# Substitutions in a minibinder against a peptidase M15C domain-containing protein

The target is a peptidase M15C domain-containing protein, possibly just one domain of it: MINSRKIDDLLPVVQDKARKFLELCHENDIDILITSTYRDAESQNALYAQGRTQPGKIVTNAKAGESWHNHRCAFDVVPIVNGKACWDTKNPVWQTIGSLGKEAGLEWAGDWKRFKEFPHFQYTGGKTLAQLRNGERVA

Starting minibinder: MYSEEDLDEIEEVYELALGASDDGYRGLMSDEKLDSLYERYLRVLEKYGLEDIDDLMDVVMNR

Modelled complex:
């Protein structure tokens, strides 16, 4: 069961973009903590089981293969402000790192029209999850 | 204090919004479905004086 926080566990093309993103943030005096990268199928199904067949809160409707994290294509972050993780999404730093992620070639879920996810960045290469499940590859 | 009907509405919208917030699972929904769900989600937040999906979760967890 793998629930990674390492850039090395992303696809190579995504690693390049994530490293560029961190470089851009550093150039703007913003430190980034990566909180999640690759989640394997077993880890995703364990999250899905919470609040259904296992104790806890329901935290996702995604089963194995239904998250871009399962395909090594996504990562979550939090910016460090005054030595602490800044979870307040009203802080302007979030718009700044969102813009820097897009400059690095990533999609930022803070831009989603509906149901924004400020910590989440991804690279899909123009593919859908259905295409990947049919054997297509991002890179 | 919430009626049982209010709690049913809040819980249903919480579960739908949770699915629509999933990075991959949301791709199983059409743009039209996402728009409709998002409008319903915003109306439920306003109706009950709530701010976000975490507030819905708190109501459901205390049911």
């Amino acid at each position: 069961m793998i629930n990674s926080r390492k850039i090395d566990d992303l696809l190579p093309v995504v690693q390049d973009k994530a490293r560029k993103f961190l470089e851009l943030c550093h150039e703007n005096d913003i430190d980034i903590l990566i909180t999640s990268t690759y989640r394997d199928a077993e880890s995703q199904n364990a999250l899905y089981a919470q609040g259904r067949t296992q104790p806890g809160k329901i935290v996702t409707n995604a089963k194995a293969g239904e998250s871009w994290h399962n395909h090594r294509c996504a990562f979550d972050v939090v910016p460090i402000v005054n030595g602490k993780a800044c979870w307040d999404t009203k802080n302007p730093v979030w718009q700044t790192i969102g813009s820097l992620g897009k400059e690095a070639g990533l999609e930022w879920a803070g831009d989603w029209k509906r149901f924004k996810e400020f910590p989440h960045f991804q690279y899909t290469g123009g593919k859908t999850l259905a295409q990947l499940r049919n054997g297509e590859r991002v890179a | 204090m919430y009626s049982e009907e209010d709690l049913d509405e809040i819980e249903e919208v919480y579960e739908l919004a949770l699915g629509a917030s999933d990075d991959g699972y949301r791709g199983l929904m059409s743009d039209e479905k996402l728009d409709s769900l998002y409008e319903r989600y915003l109306r439920v937040l306003e109706k009950y004086g709530l701010e976000d999906i975490d507030d819905l979760m708190d109501v459901v967890m205390n049911r």

Every structure and binding outcome here is predicted by computation, and none is measured.

## 1. Y25R/L34V

The predicted effect of Y25R/L34V is to weaken binding greatly relative to the starting design, our first baseline. In that design, binder Tyr25 rests against target Glu66, their backbones hydrogen bonded, while binder Leu34 in helix 2 lies against target Arg114. The variant cannot be placed reliably on the target, so its contacts are unknown, and neither substitution can be blamed alone.

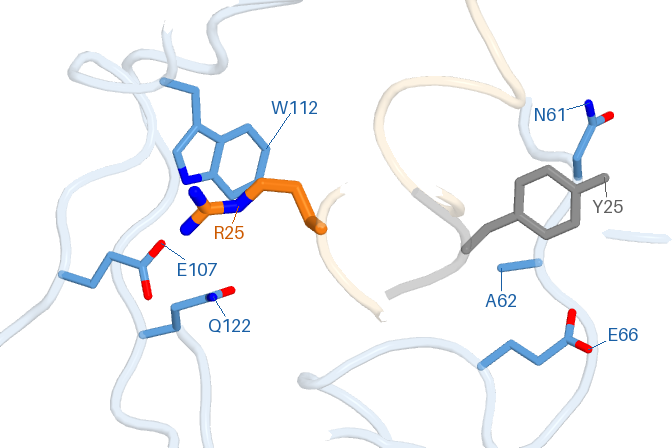
Y25R, overlaid on the baseline pose, with the old side chain in gray, the new one in orange and target residues including Asn61, Ala62 and Glu66 in blue. Here and below, any dashes link polar atoms that lie close in one sampled model; the discussion ignores those that don't recur across predictions.

## 2. D22E

For the D22E variant, predicted affinity falls relative to the baseline. Binder Asp22, in the loop after helix 1, hydrogen bonds to target Thr60 and the backbone of target Asn61, and touches target Ala62. Glutamate keeps the charge but adds a methylene group. The extra reach may fit poorly in this design, though there is no dependable pose to check.

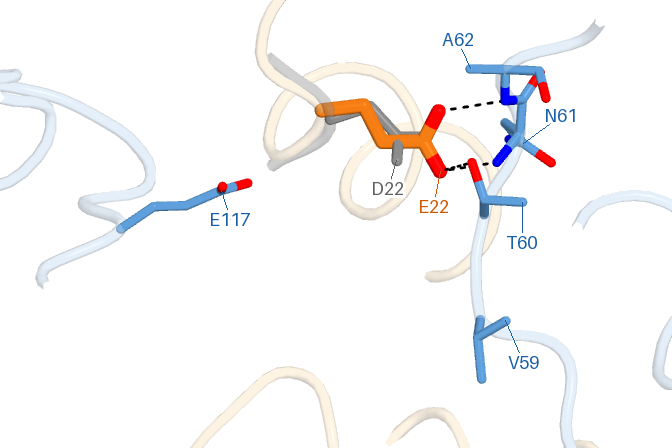
D22E beside target Thr60, Asn61 and Ala62.

## 3. D22V/M57Q

After D22V/M57Q, the binder is expected to bind much more loosely. Valine has no side-chain atoms that could replace the hydrogen bonds of binder Asp22. In helix 3, glutamine puts a polar amide where binder Met57 leans on target Lys57. Either change could matter, and the modelled complex is too uncertain to separate them.

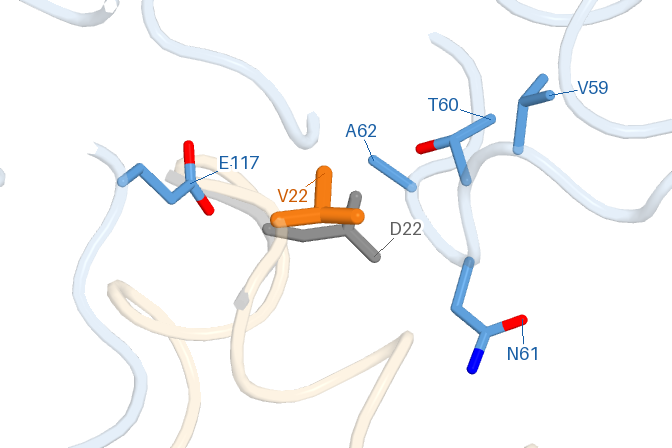
D22V with target Val59, Thr60, Asn61 and Ala62.

## 4. L28I

What L28I does to predicted binding is weaken it. Binder Leu28, in the loop, only grazes target Glu66 and Arg133, so its contacts do not explain the loss, and the variant has no trustworthy pose. Isoleucine branches closer to the backbone than leucine and might disturb the loop's shape.

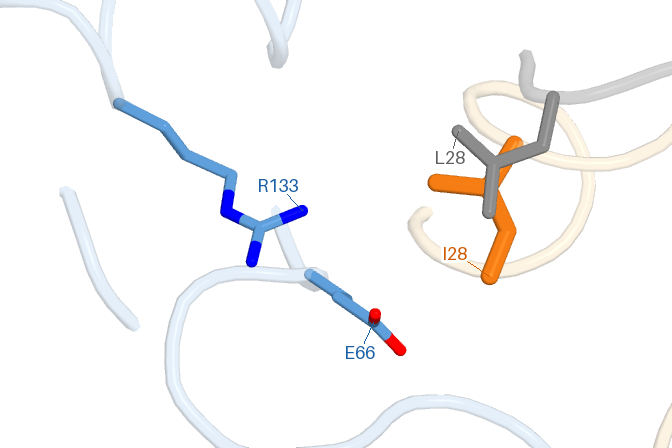
L28I near target Glu66 and Arg133.

## 5. L37V

For the L37V variant, computed affinity rises, and it becomes the baseline. Binder position 37, in helix 2, touches target Phe115 with either side chain. Elsewhere, binder Ser21 now meets that ring too, while binder Asp22 stops packing against target Ala62. One reading is that the smaller valine keeps the pocket hydrophobic while letting the ring settle against helix 1.

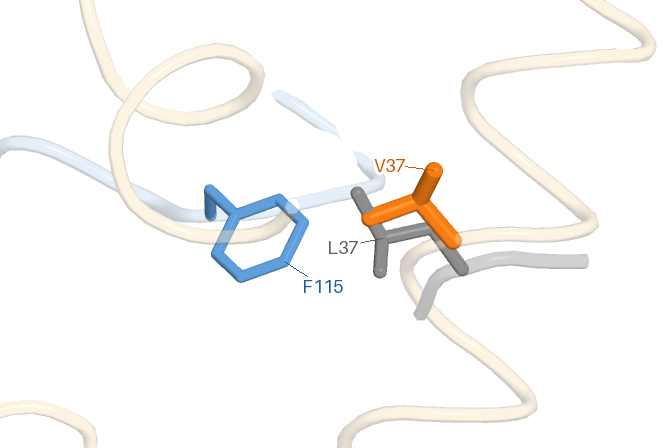
L37V next to target Phe115.

## 6. R26Y/L28H

After R26Y/L28H, the binder is predicted to hold on far more loosely. In the baseline loop, binder Arg26 lies against target Trp112 and hydrogen bonds to the backbone of target Arg114, despite their like charges. Binder Leu28 touches target Glu66. Tyrosine would remove the repulsion but might sacrifice the hydrogen bond. With no reliable pose and a second substitution present, the cause stays open.

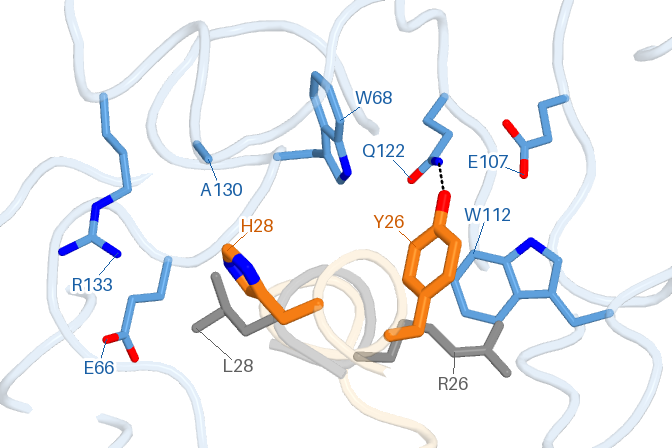
R26Y/L28H among target residues including Glu66, Trp112 and Arg133.

## 7. L28F/D31E

The modelled effect of L28F/D31E is to strengthen binding, and both substitutions join the baseline. Where binder Leu28 touches only target Glu66, phenylalanine also reaches target Leu129, Ala130 and Arg133. In helix 2, binder Glu31 keeps the salt bridge and backbone hydrogen bond that aspartate makes to target Arg114. The ring's broader packing is the more visible explanation, but neither substitution is tested alone.

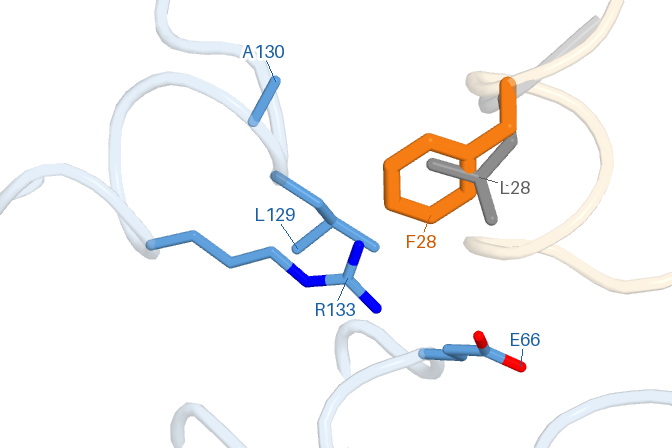
L28F with target Glu66, Leu129, Ala130 and Arg133.

## 8. D22L/F28Y

For the D22L/F28Y variant, predicted affinity falls steeply. Leucine cannot reproduce the hydrogen bonds from binder Asp22 to target Thr60 and the backbone of target Asn61 and Ala62. Tyrosine adds a hydroxyl to binder Phe28, which could be costly to bury near target Leu129. Both ideas are inferences, since no convincing complex emerges.

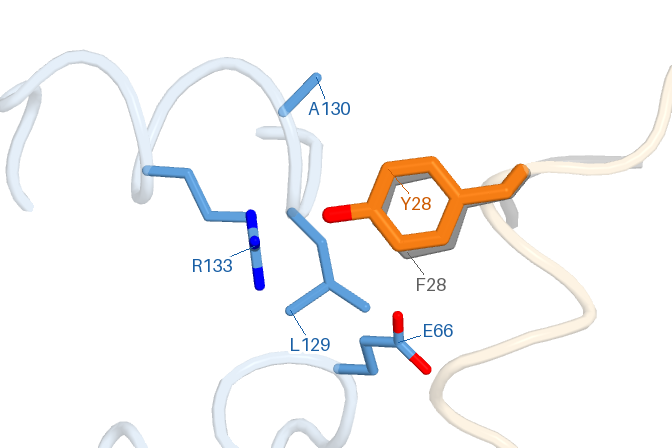
F28Y beside target Glu66, Leu129, Ala130 and Arg133.

## 9. A17I/L18S

After A17I/L18S, binding is expected to be much looser. Both positions lie in helix 1, where binder Ala17 touches target Phe115 and binder Leu18 covers target Ile58, Val59 and Thr60. Isoleucine may crowd the ring, and serine offers little nonpolar surface. The variant's placement is too doubtful to confirm either idea.

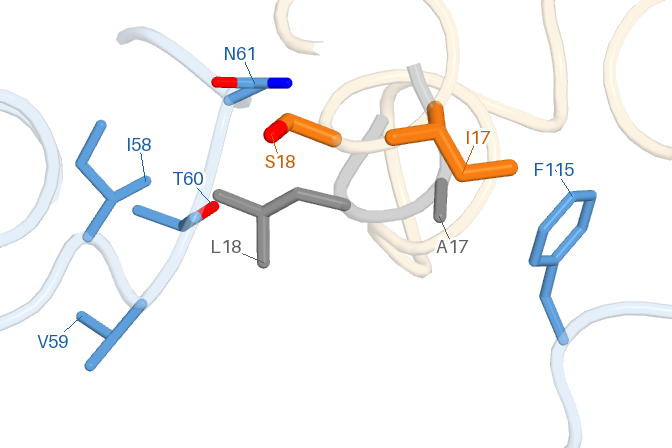
A17I/L18S with target Ile58, Val59, Thr60 and Phe115.

## 10. D22E

On the present baseline, D22E leaves predicted binding about as it is and is not adopted. Binder Glu22 keeps the hydrogen bonds to target Thr60 and Asn61 but loses the one to target Ala62. Binder Arg26 gains a hydrogen bond to the backbone of target Phe115, while binder Asp23 loses its packing against target Ser67. These shifts may cancel. The same substitution is unfavorable in variant 2, so its effect appears to depend on the surrounding sequence.

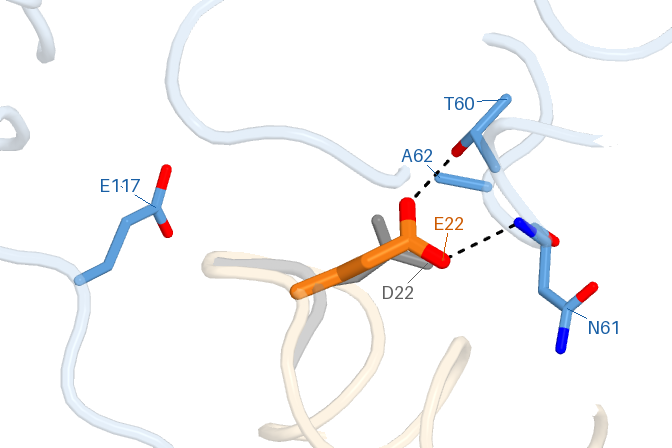
D22E near target Thr60, Asn61, Ala62 and Glu117.

## 11. A17W/D35W

For the A17W/D35W variant, computed affinity drops far below the baseline. Binder Asp35, in helix 2, forms salt bridges with target Lys113 and Arg114, which a neutral tryptophan cannot do. Replacing binder Ala17 also puts a very large side chain next to target Phe115. Lost charge pairing and crowding are both plausible, but no credible pose shows either.

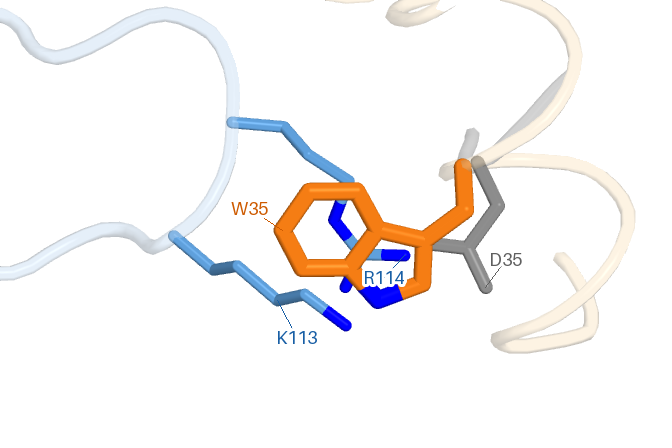
D35W, overlaid on the baseline pose, beside target Lys113 and Arg114.

## 12. L18N/E31D

After L18N/E31D, the binder is predicted to bind far more loosely. Binder Asn18 hydrogen bonds to target Asn61 but gives up leucine's packing against target Ile58, Val59 and Thr60. Binder Asp31 keeps glutamate's links to target Arg114, and binder Arg26 gains a hydrogen bond to the backbone of target Phe115. Lost hydrophobic contact is the likelier cause, although the return to aspartate may contribute.

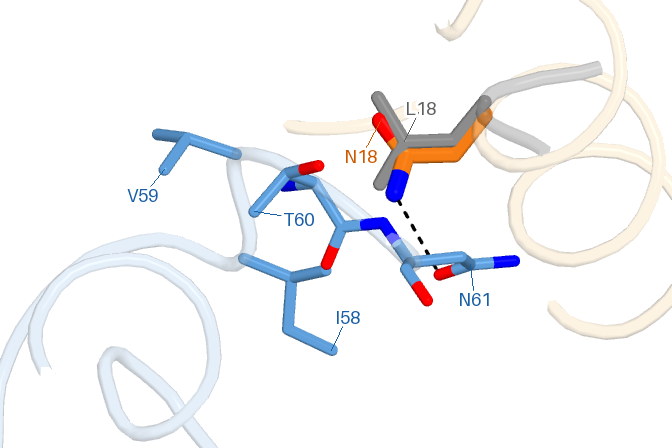
L18N alongside target Ile58, Val59, Thr60 and Asn61.

## 13. F28E/L34V

What F28E/L34V does to modelled binding is weaken it sharply. Binder Glu28 trades the ring's broad packing for a salt bridge with target Arg133, while binder Val34 still touches target Arg114. Among other shifts, binder Ser21 leaves target Phe115 and binder Tyr25 leaves target Ala62. Charged groups must shed water to pair, so a salt bridge may repay little of the lost packing, though the valine could share the blame.

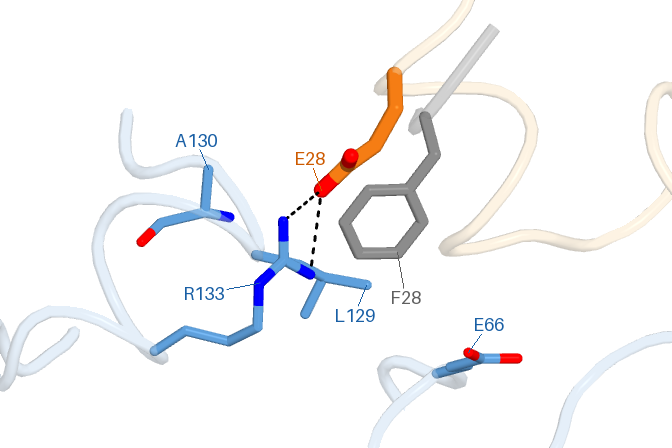
F28E with target Glu66, Leu129, Ala130 and Arg133.

## 14. D22E/G27D

For the D22E/G27D variant, predicted affinity rises, and both substitutions are carried forward. Binder Gly27, in the loop, has no consistent contact with the target, whereas aspartate hydrogen bonds to target Trp68. Binder Glu22 still bonds to target Thr60 and Asn61. Binder Arg26 no longer sits close to the like charge of target Arg114, though some packing against target Ser67 and Ala130 is lost. Because D22E alone changes little on this same baseline in variant 10, G27D probably supplies the gain.

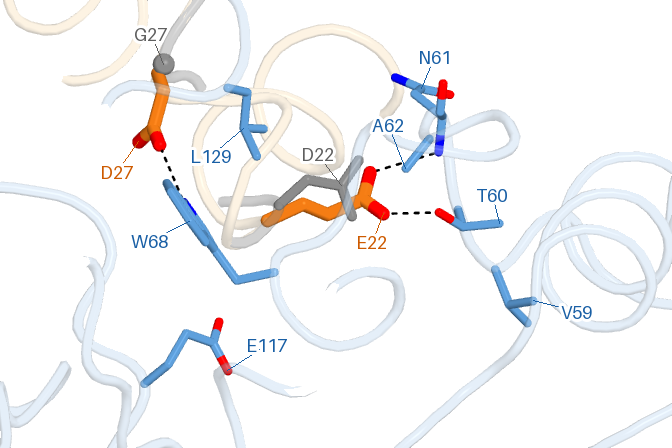
D22E/G27D with target residues including Thr60, Asn61 and Trp68.

## 15. G24T/M57Y

After G24T/M57Y, the binder is expected to bind much less tightly. Binder Gly24 only brushes target Glu66, Ser67, Trp68 and Leu129, but glycine fits tight spaces and permits turns that threonine disfavors. Tyrosine, meanwhile, replaces flexible binder Met57 with a rigid ring near target Lys57. The complex is too uncertain to show which matters.

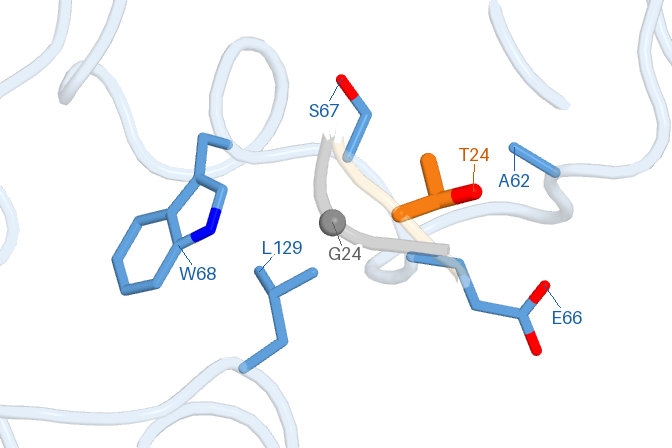
G24T near target Glu66, Ser67, Trp68 and Leu129.

## 16. E31K

The predicted effect of E31K is to weaken binding greatly. Binder Glu31 holds target Arg114 through a salt bridge and a backbone hydrogen bond, whereas lysine makes no lasting contact with the target. Binder Leu34 loses its contact with that arginine as well. This lone substitution is good evidence that the position favors a negative charge opposite the target's positive one.

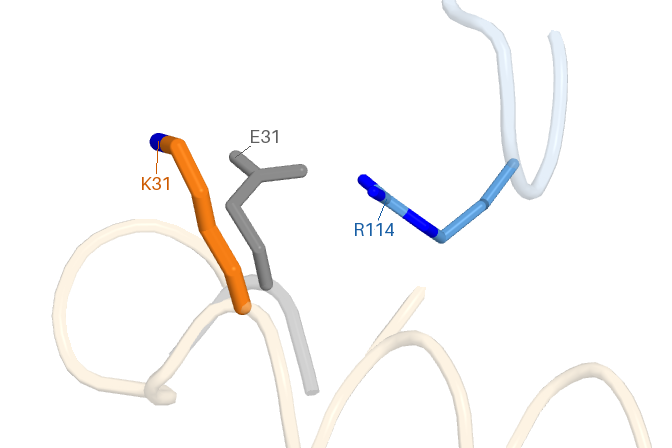
E31K beside target Arg114.

## 17. D23E

For the D23E variant, computed affinity falls. Like binder Asp23 in the loop, glutamate hydrogen bonds to target Ser67 and the backbone of target Trp68, and touches target His120. It even adds packing against target Ser67 and Trp112, so its own contacts do not explain the loss. The longer side chain may shift the loop, since binder Arg26 again approaches the like charge of target Arg114.

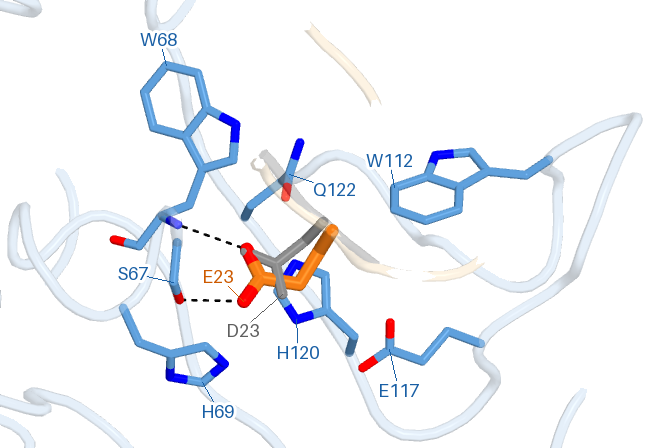
D23E among target residues including Ser67, Trp68, Trp112 and His120.

## 18. E22V

After E22V, the binder is predicted to bind far more loosely. Binder Glu22 hydrogen bonds to target Thr60 and the backbone of target Asn61, while valine makes no persistent contact. New packing elsewhere, including binder Leu34 against target Phe115, apparently does not compensate. In line with variants 3 and 8, this suggests the position needs a hydrogen bond acceptor.

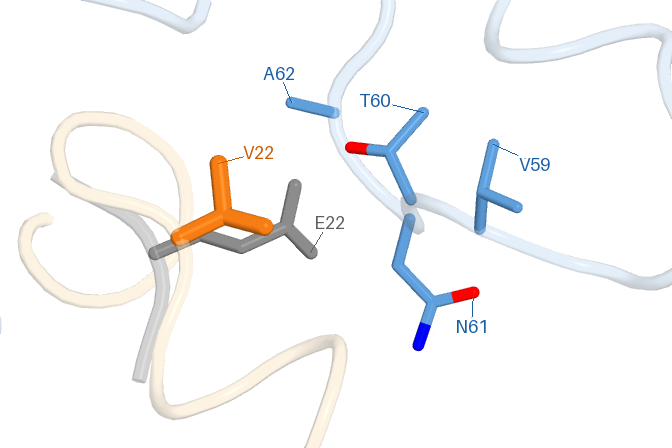
E22V with target Val59, Thr60, Asn61 and Ala62.

## 19. L34V/M57L

What L34V/M57L does to computed binding is weaken it severely, so the baseline stands. Binder Val34 still touches target Arg114 and binder Leu57 still touches target Lys57, so the contacts offer little explanation. Every variant containing L34V, or replacing binder Met57, fares much worse, but each carries a second substitution.

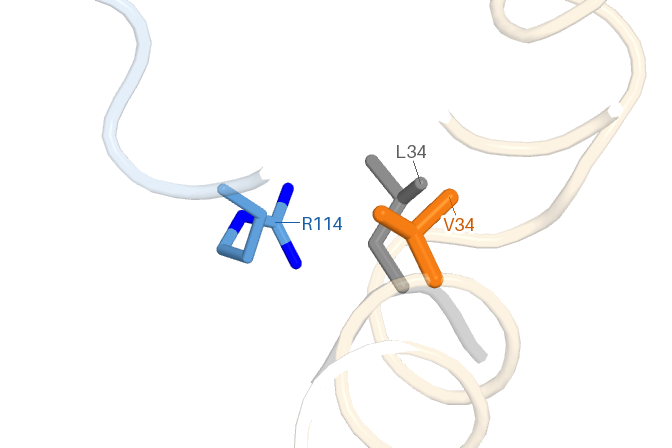
L34V next to target Arg114.

## The resulting design and what the target favors

The best design is variant 14, which carries D22E/G27D/L28F/D31E/L37V relative to the start. It is predicted to bind far better than the starting design, and its interface is modelled with confidence.

Final sequence: MYSEEDLDEIEEVYELALGASEDGYRDFMSEEKLDSVYERYLRVLEKYGLEDIDDLMDVVMNR

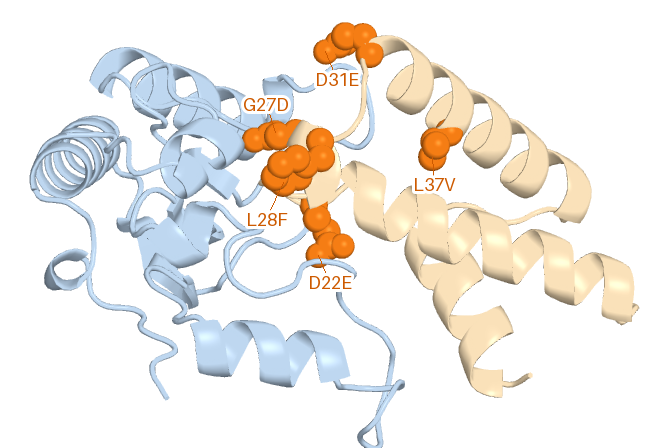
The whole final complex, with the target in pale blue, the binder in pale orange and side chains that differ from the start as orange spheres.

The predictions favor a largely hydrophobic pocket around target Phe115, built from binder Ala17, Ala20, Ser21, Val37, Tyr38 and Tyr41. Valine is preferred to leucine at position 37. They also favor nonpolar cover from binder Leu18 over target Val59 and Thr60, and from binder Phe28 over target Leu129 and Arg133.

In the binder's loop, the predictions favor acidic hydrogen bond acceptors: aspartate or glutamate at 22, depending on context, for target Thr60 and Asn61; the shorter aspartate at 23 for target Ser67; and aspartate at 27 for target Trp68. Opposite target Arg114, they favor a negative charge at binder position 31, accompanied by binder Asp35 and Leu34.

The clearest things to avoid are a positive charge at binder position 31 and a hydrophobic side chain at 22, followed by glutamate at 23 and isoleucine at 28. On the less certain evidence of paired substitutions, the predictions also favor keeping binder Gly24, Tyr25, Arg26, Leu34, Asp35 and Met57, and avoiding bulk at 17 or polar side chains at 18 and 28.